Student: The target is DNA-directed RNA polymerase subunit Rpo11 from a Euryarchaeota archaeon: MKLPNLYNDPFCPCNPMEVTVVNKTKNELEFEIHGASETLLGPLMNHTLANSNVEYASYYMGHIVLDNPKFYVRTKKGTPKASVLKAVEKIIADIKITSKAISK

The starting minibinder, our current lead, is: SPKEIYEEIKKRGNKYLYLDGPPSPEIQKVFEEALDEGFVVLEPLKVLKKMKLSKKYKRKFKRRLKKYKKKLKEFEKILKENN

The predicted pose of the binder on its target:
Amino acid sequence: MKLPNLYNDPFCPCNPMEVTVVNKTKNELEFEIHGASETLLGPLMNHTLANSNVEYASYYMGHIVLDNPKFYVRTKKGTPKASVLKAVEKIIADIKITSKAISK
Amino acid sequence: SPKEIYEEIKKRGNKYLYLDGPPSPEIQKVFEEALDEGFVVLEPLKVLKKMKLSKKYKRKFKRRLKKYKKKLKEFEKILKENN
Repeated sequence: MKLPNLYNDPFCPCNPMEVTVVNKTKNELEFEIHGASETLLGPLMNHTLANSNVEYASYYMGHIVLDNPKFYVRTKKGTPKASVLKAVEKIIADIKITSKAISK
Repeated sequence: SPKEIYEEIKKRGNKYLYLDGPPSPEIQKVFEEALDEGFVVLEPLKVLKKMKLSKKYKRKFKRRLKKYKKKLKEFEKILKENN
């Protein structure tokens, strides 16, 4: 395994992103994200928590060499995976609105 | 202050910044400095309504958003495929 670049910037092209599920129940999901940084995980957590179906969400970067970043989510309703995917869709939608505003 | 908050974020190595608040010369300076340092700036619509970015900064901002969106779509695909 080659040493990772700093995982603090999603603009680094040298590390493909990989997801490993650590724990999954009806209302909980924990996964590791190889190649992710706080630039991805911070906004992801913020938008996941903004969903009223979500009871709790957090991320943990851990040791930059020894650990992979982890993301945890627990829902009151619906599946955790759906809540995270909805957060991604929201961020992308906001980016599209912002990109349109810049072009004016 | 916005400058102090930005300097702490930069020190921690984060490359994203939320600009949420009324526009001011200080916030515009932070926005431009963040773009120079490679940040993606999120939810800046209130600031953008009152701020005129030069062609240089508009280009940087659009490029950063494009790269960030690409990473988000990569994550989305991987997560959807992981059942």

Where do they meet?

Tutor: The binder's fourth helix lies along a largely hydrophobic surface including target M17, L40, V88, I92 and I95, while its first strand meets target T39 and P43. All structures and binding effects here come from computation, not measurement.

Student: Which direction does binding move with E43R, F61P and I78M?

Tutor: Sharply downward, in the prediction. No reliable pose emerges. Binder F61 rests against target T98 and I102, and proline could disrupt its helix, but the edits aren't separated.

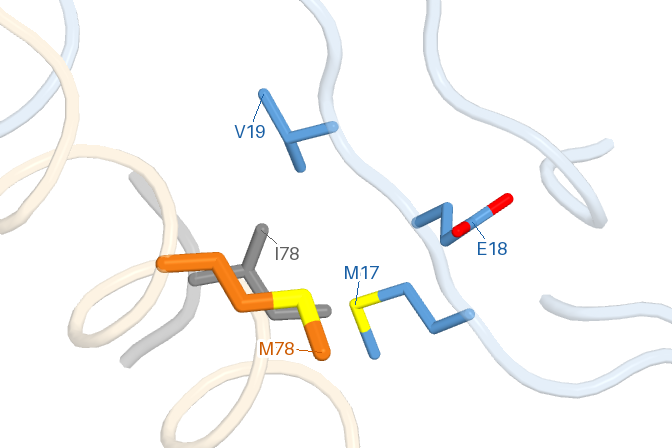
I78M beside target M17 and V19, with the old side chain gray, the new orange and target residues blue. The close-ups each come from a single predicted structure, whose polar contacts are dashed; a bond that most other predictions lack is treated as absent in the text.

Student: Does the K15A, Y16F, G38N candidate bind more tightly or more loosely?

Tutor: More loosely, as modelled. Position 15 loses its backbone hydrogen bond to target T39, and F16 shifts from target P43 toward Y7 and P10. Binder position 38 makes no steady contact either way.

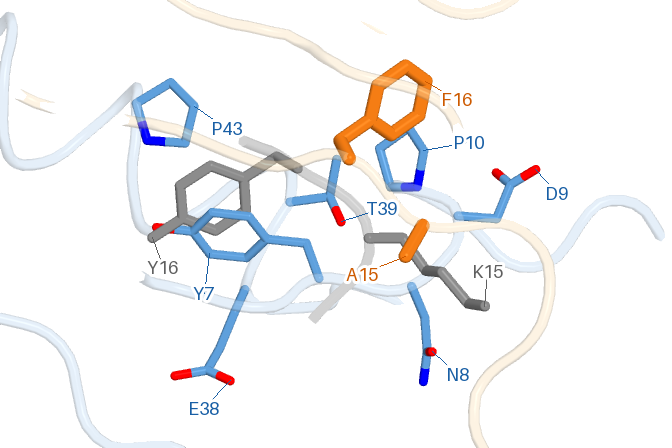
Y16F and K15A near target Y7, P10, T39 and P43.

Student: Would K73Y, E74D and N83Y bind weaker or stronger?

Tutor: Probably neither; predicted binding is roughly equal. Binder Y73 gains a hydrogen bond to target K96, and Y83 meets target V19 and V21, but the shorter D74 loses target M17. These may cancel.

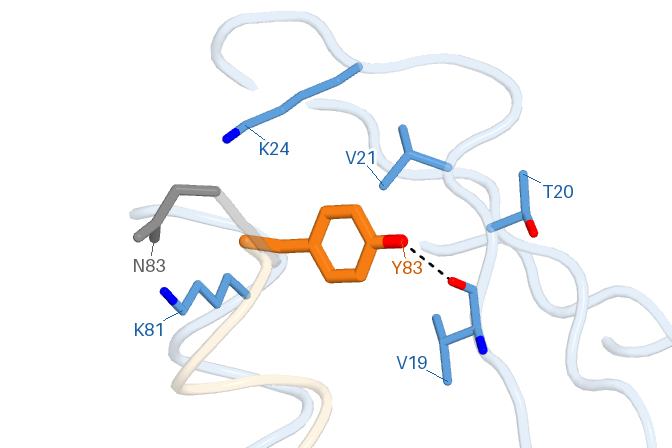
N83Y near target V19, V21, K24 and K81.

Student: If we swap in K15R, K71R and K73E, does the binder hold on differently?

Tutor: Not really; the computed hold is similar. Binder R15 keeps the backbone bond to target T39. R71 trades contact with target P10 for a bond to the target's G35 backbone, while E73 only grazes target I92.

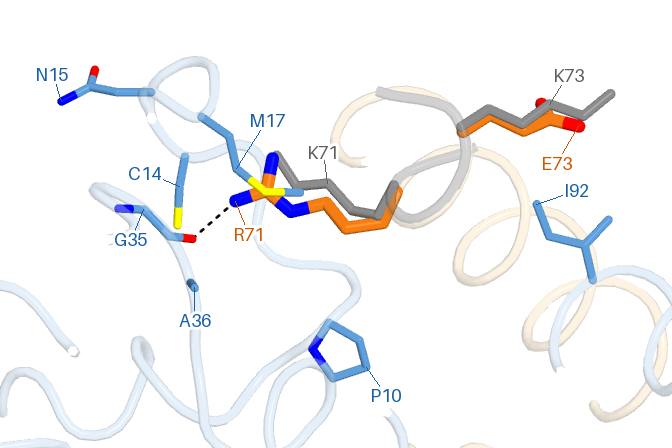
K71R and K73E with target M17, G35 and I92.

Student: Which way does binding move with G38W, L79D and N82S?

Tutor: Far downward, by prediction, with no dependable pose. Binder L79 normally covers target V84 and L85, where a charged aspartate plausibly fits badly.

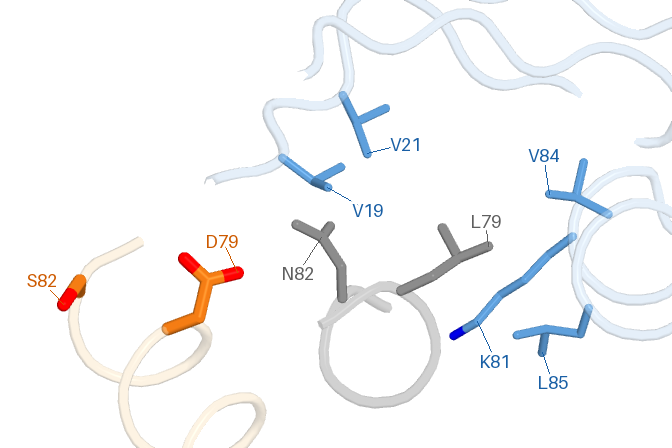
L79D and N82S laid onto the earlier pose, near target V19, K81, V84 and L85.

Student: Do L42V, L65N and E76I bind more tightly or loosely than the current lead?

Tutor: Neither; they are expected to bind about as well. Binder I76 removes a negative charge near target E89 and reaches target L85. However, V42 loses target P43, and N65 exchanges contact with target T98 for a hydrogen bond to neighboring S99.

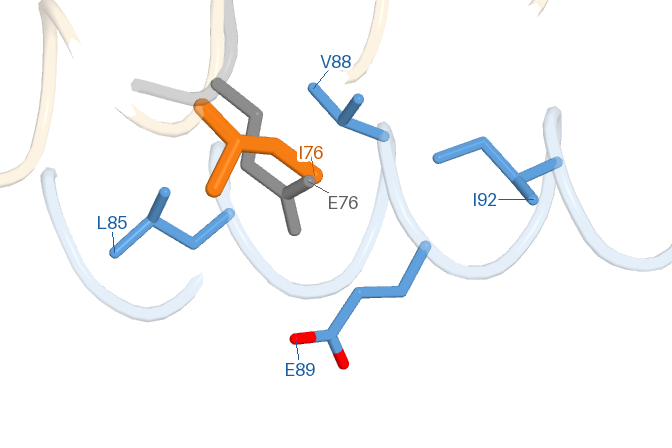
E76I beside target L85, V88 and E89.

Student: Would K69T, L72R and E74F be weaker or stronger?

Tutor: Much weaker, the prediction says. Binder L72 nestles among target L40, I91 and I92, probably a costly place for arginine's charge despite a new bond to target T39. F74 also loses the hydrogen bond to target M17, and T69 hardly reaches the target.

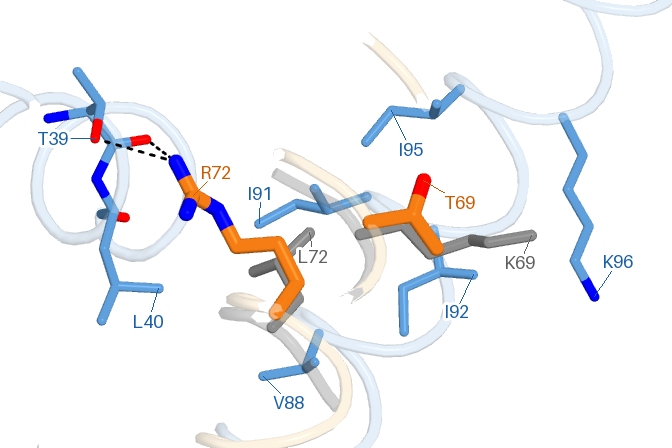
L72R and K69T among target L40, I91, I92 and I95.

Student: With Y16N, K58Q and E76P, does the hold change?

Tutor: Yes, the modelled hold weakens greatly. Binder N16 bonds to target T39 but lacks the ring's spread across target E38, G42 and P43. Q58 largely loses target I102, and proline may distort the fourth helix.

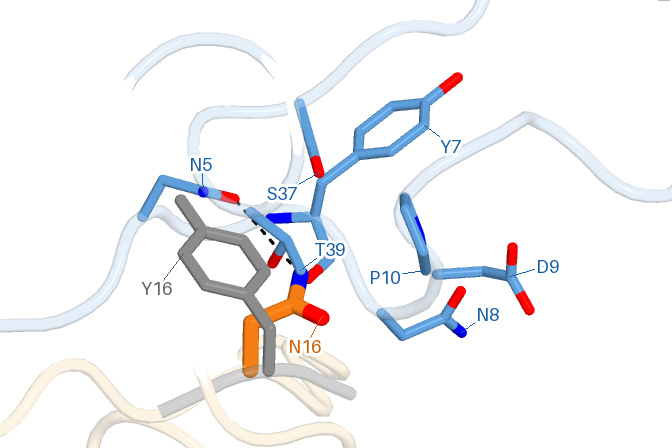
Y16N near target Y7 and T39, with the old binder laid onto the new pose.

Student: Where does binding go with N14S, Y68F and N82Y?

Tutor: Upward, as predicted, so this becomes the current lead, carrying all three edits forward. Without its hydroxyl, binder F68 gives up a bond to target T39 and sits among target F11, L40, I91 and I95. Y82 lies against target V21 and K24, and S14 still touches target E38. Nonpolar contact may outweigh the lost hydrogen bonds, though no single edit can take credit.

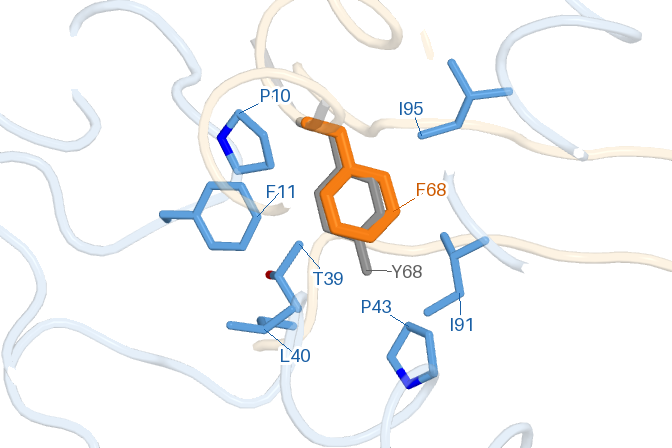
Y68F among target F11, T39, L40, I91 and I95.

Student: Is the Y16F, G38N, L72F candidate tighter or looser?

Tutor: Looser, by computation. Binder F72 reaches the same neighbors as leucine, so its bulk adds no partners. Meanwhile F16 loses target P43, and binder K15 loses its bond to target T39.

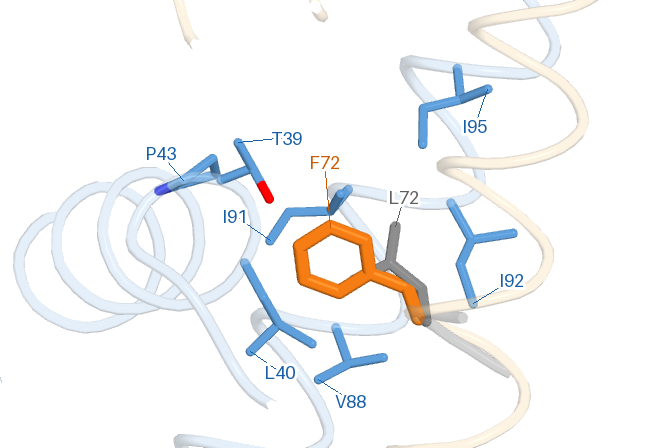
L72F among target L40, V88, I91 and I92.

Student: Would G38L, F68V and Y82F weaken or strengthen binding?

Tutor: Weaken it greatly, in the model. The small binder V68 loses target F11, L40 and I91, perhaps leaving that pocket underfilled. The pose shifts, and binder K15 and Y16 both let go of target T39.

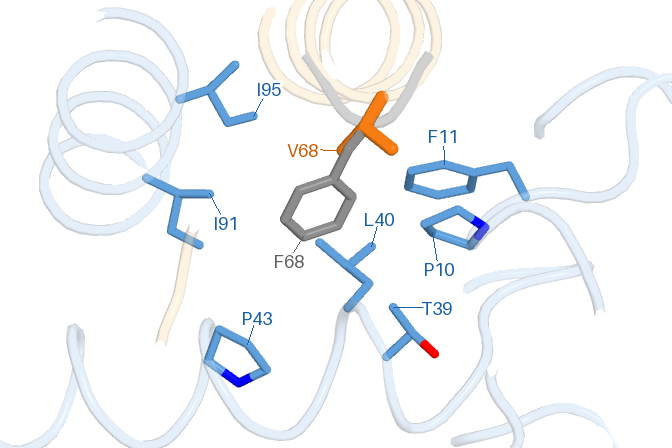
F68V near target P10, F11, L40 and I95.

Student: If we swap in Y16M, E37S and L79E, is the hold any different?

Tutor: Yes, it is predicted to be far weaker. Without a trustworthy pose, I can only infer that losing the ring beside target P43, or putting an acid against target V84 and L85, hurts.

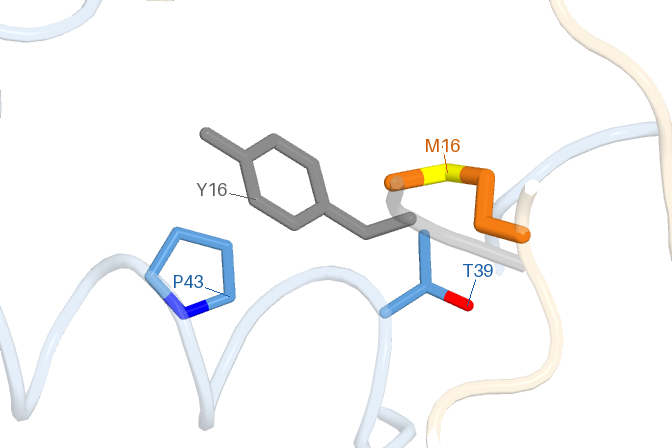
Y16M laid onto the earlier pose, beside target T39 and P43.

Student: Which direction do K58E, R64S and F68L take binding?

Tutor: Downward, as computed. Binder positions 58 and 64 scarcely contact the target anyway. L68 retains only target I95 from the ring's neighbors, suggesting that hydrophobicity without the ring's size and shape is insufficient.

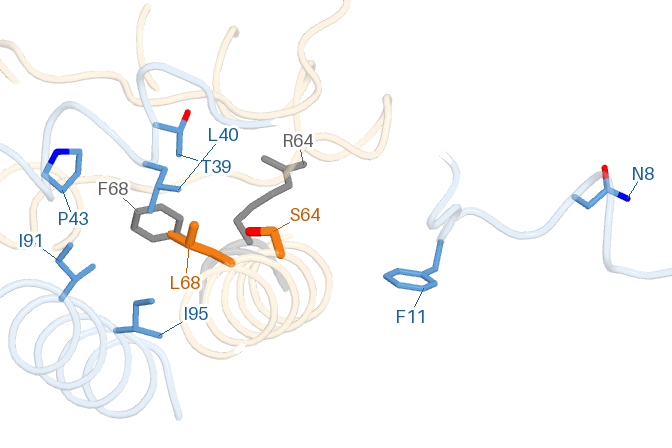
F68L and R64S near target N8, F11, L40 and I95.

Student: Does the K15N, Y16N, L79D candidate bind more tightly or loosely?

Tutor: Far more loosely, by prediction, and no credible pose forms. Again, the edits remove the ring over target T39 and P43 and replace a nonpolar contact to target V84 and L85 with an acid.

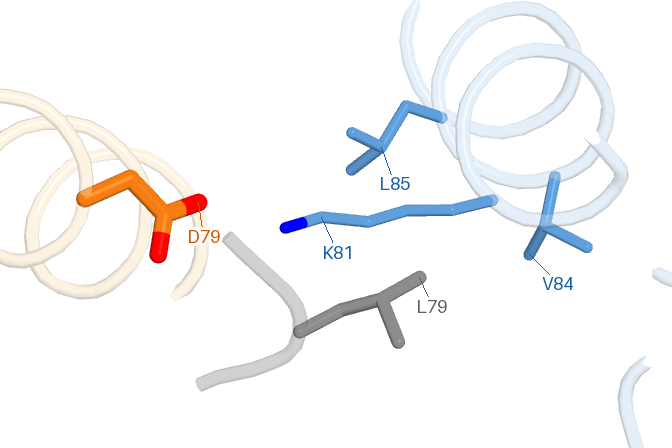
L79D laid onto the earlier pose, near target K81, V84 and L85.

Student: Would K71R, K73E and F75L bind weaker or stronger?

Tutor: Stronger, the prediction says, so all three join the current lead. Binder R71 bonds to the backbone of target N15 and G35, which suits arginine's several hydrogen-bond donors. E73 stays peripheral. L75 keeps target M17 and V88 but loses other neighbors, so its contacts don't explain a gain. K71R and K73E also appear in an earlier neutral candidate, but the different background prevents crediting F75L alone.

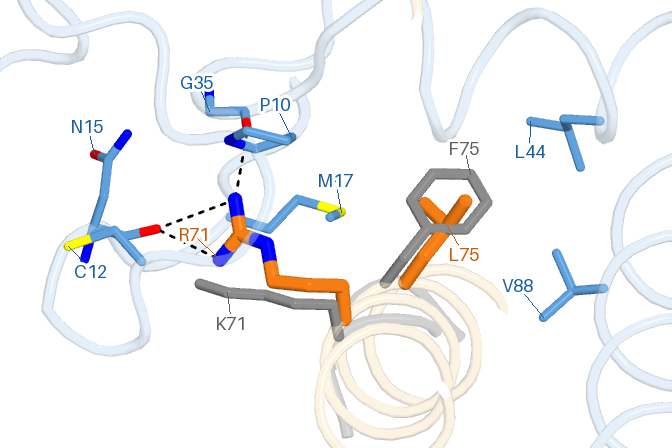
F75L and K71R near target N15, M17, G35 and V88.

Student: With K15S, L42M and R64H, does the binder hold on differently?

Tutor: Yes, its expected hold drops sharply. Binder S15 loses the bond to target T39, M42 loses target T98, and H64 merely brushes target F11. Binder E74's bond to target M17 also disappears. These losses may add up.

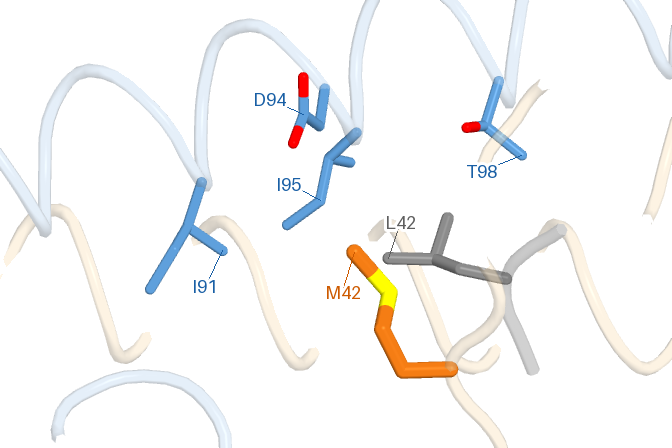
L42M near target D94, I95 and T98.

Student: Which design is best overall?

Tutor: The predictions favor the one carrying N14S, Y68F, K71R, K73E, F75L and N82Y: SPKEIYEEIKKRGSKYLYLDGPPSPEIQKVFEEALDEGFVVLEPLKVLKKMKLSKKYKRKFKRRLKKFKKRLEELEKILKEYN

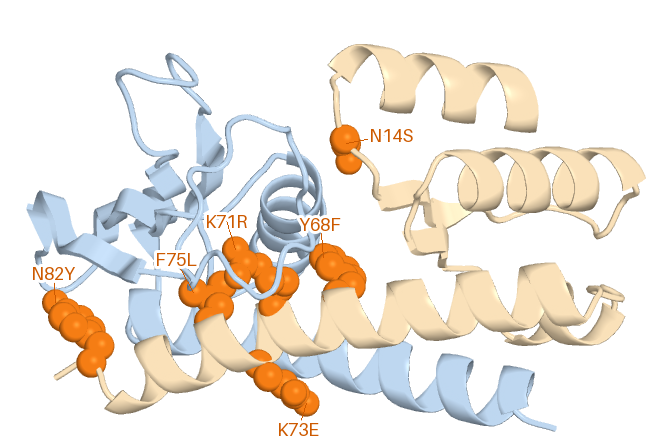
The final complex, with the target pale blue, the binder pale orange and side chains differing from the start as orange spheres.

Student: So what does this target want from a binder?

Tutor: The predictions favor a nonpolar helix face: phenylalanine at binder 68 against target F11, L40 and I95, and leucines at binder 72, 75 and 79. Around it, they favor arginine at 71 reaching the target's backbone, tyrosine at 82 against target V21 and K24, and tyrosine at 16 over target T39 and P43. Lysine or arginine at binder 15 can keep the backbone bond to target T39, while binder 73 tolerates varied side chains.

They disfavor candidates with acids at binder 79, smaller aliphatic residues at 68, arginine or phenylalanine at 72, replacements for Y16, or prolines in the fourth helix. Because the edits come in groups, each preference remains an inference.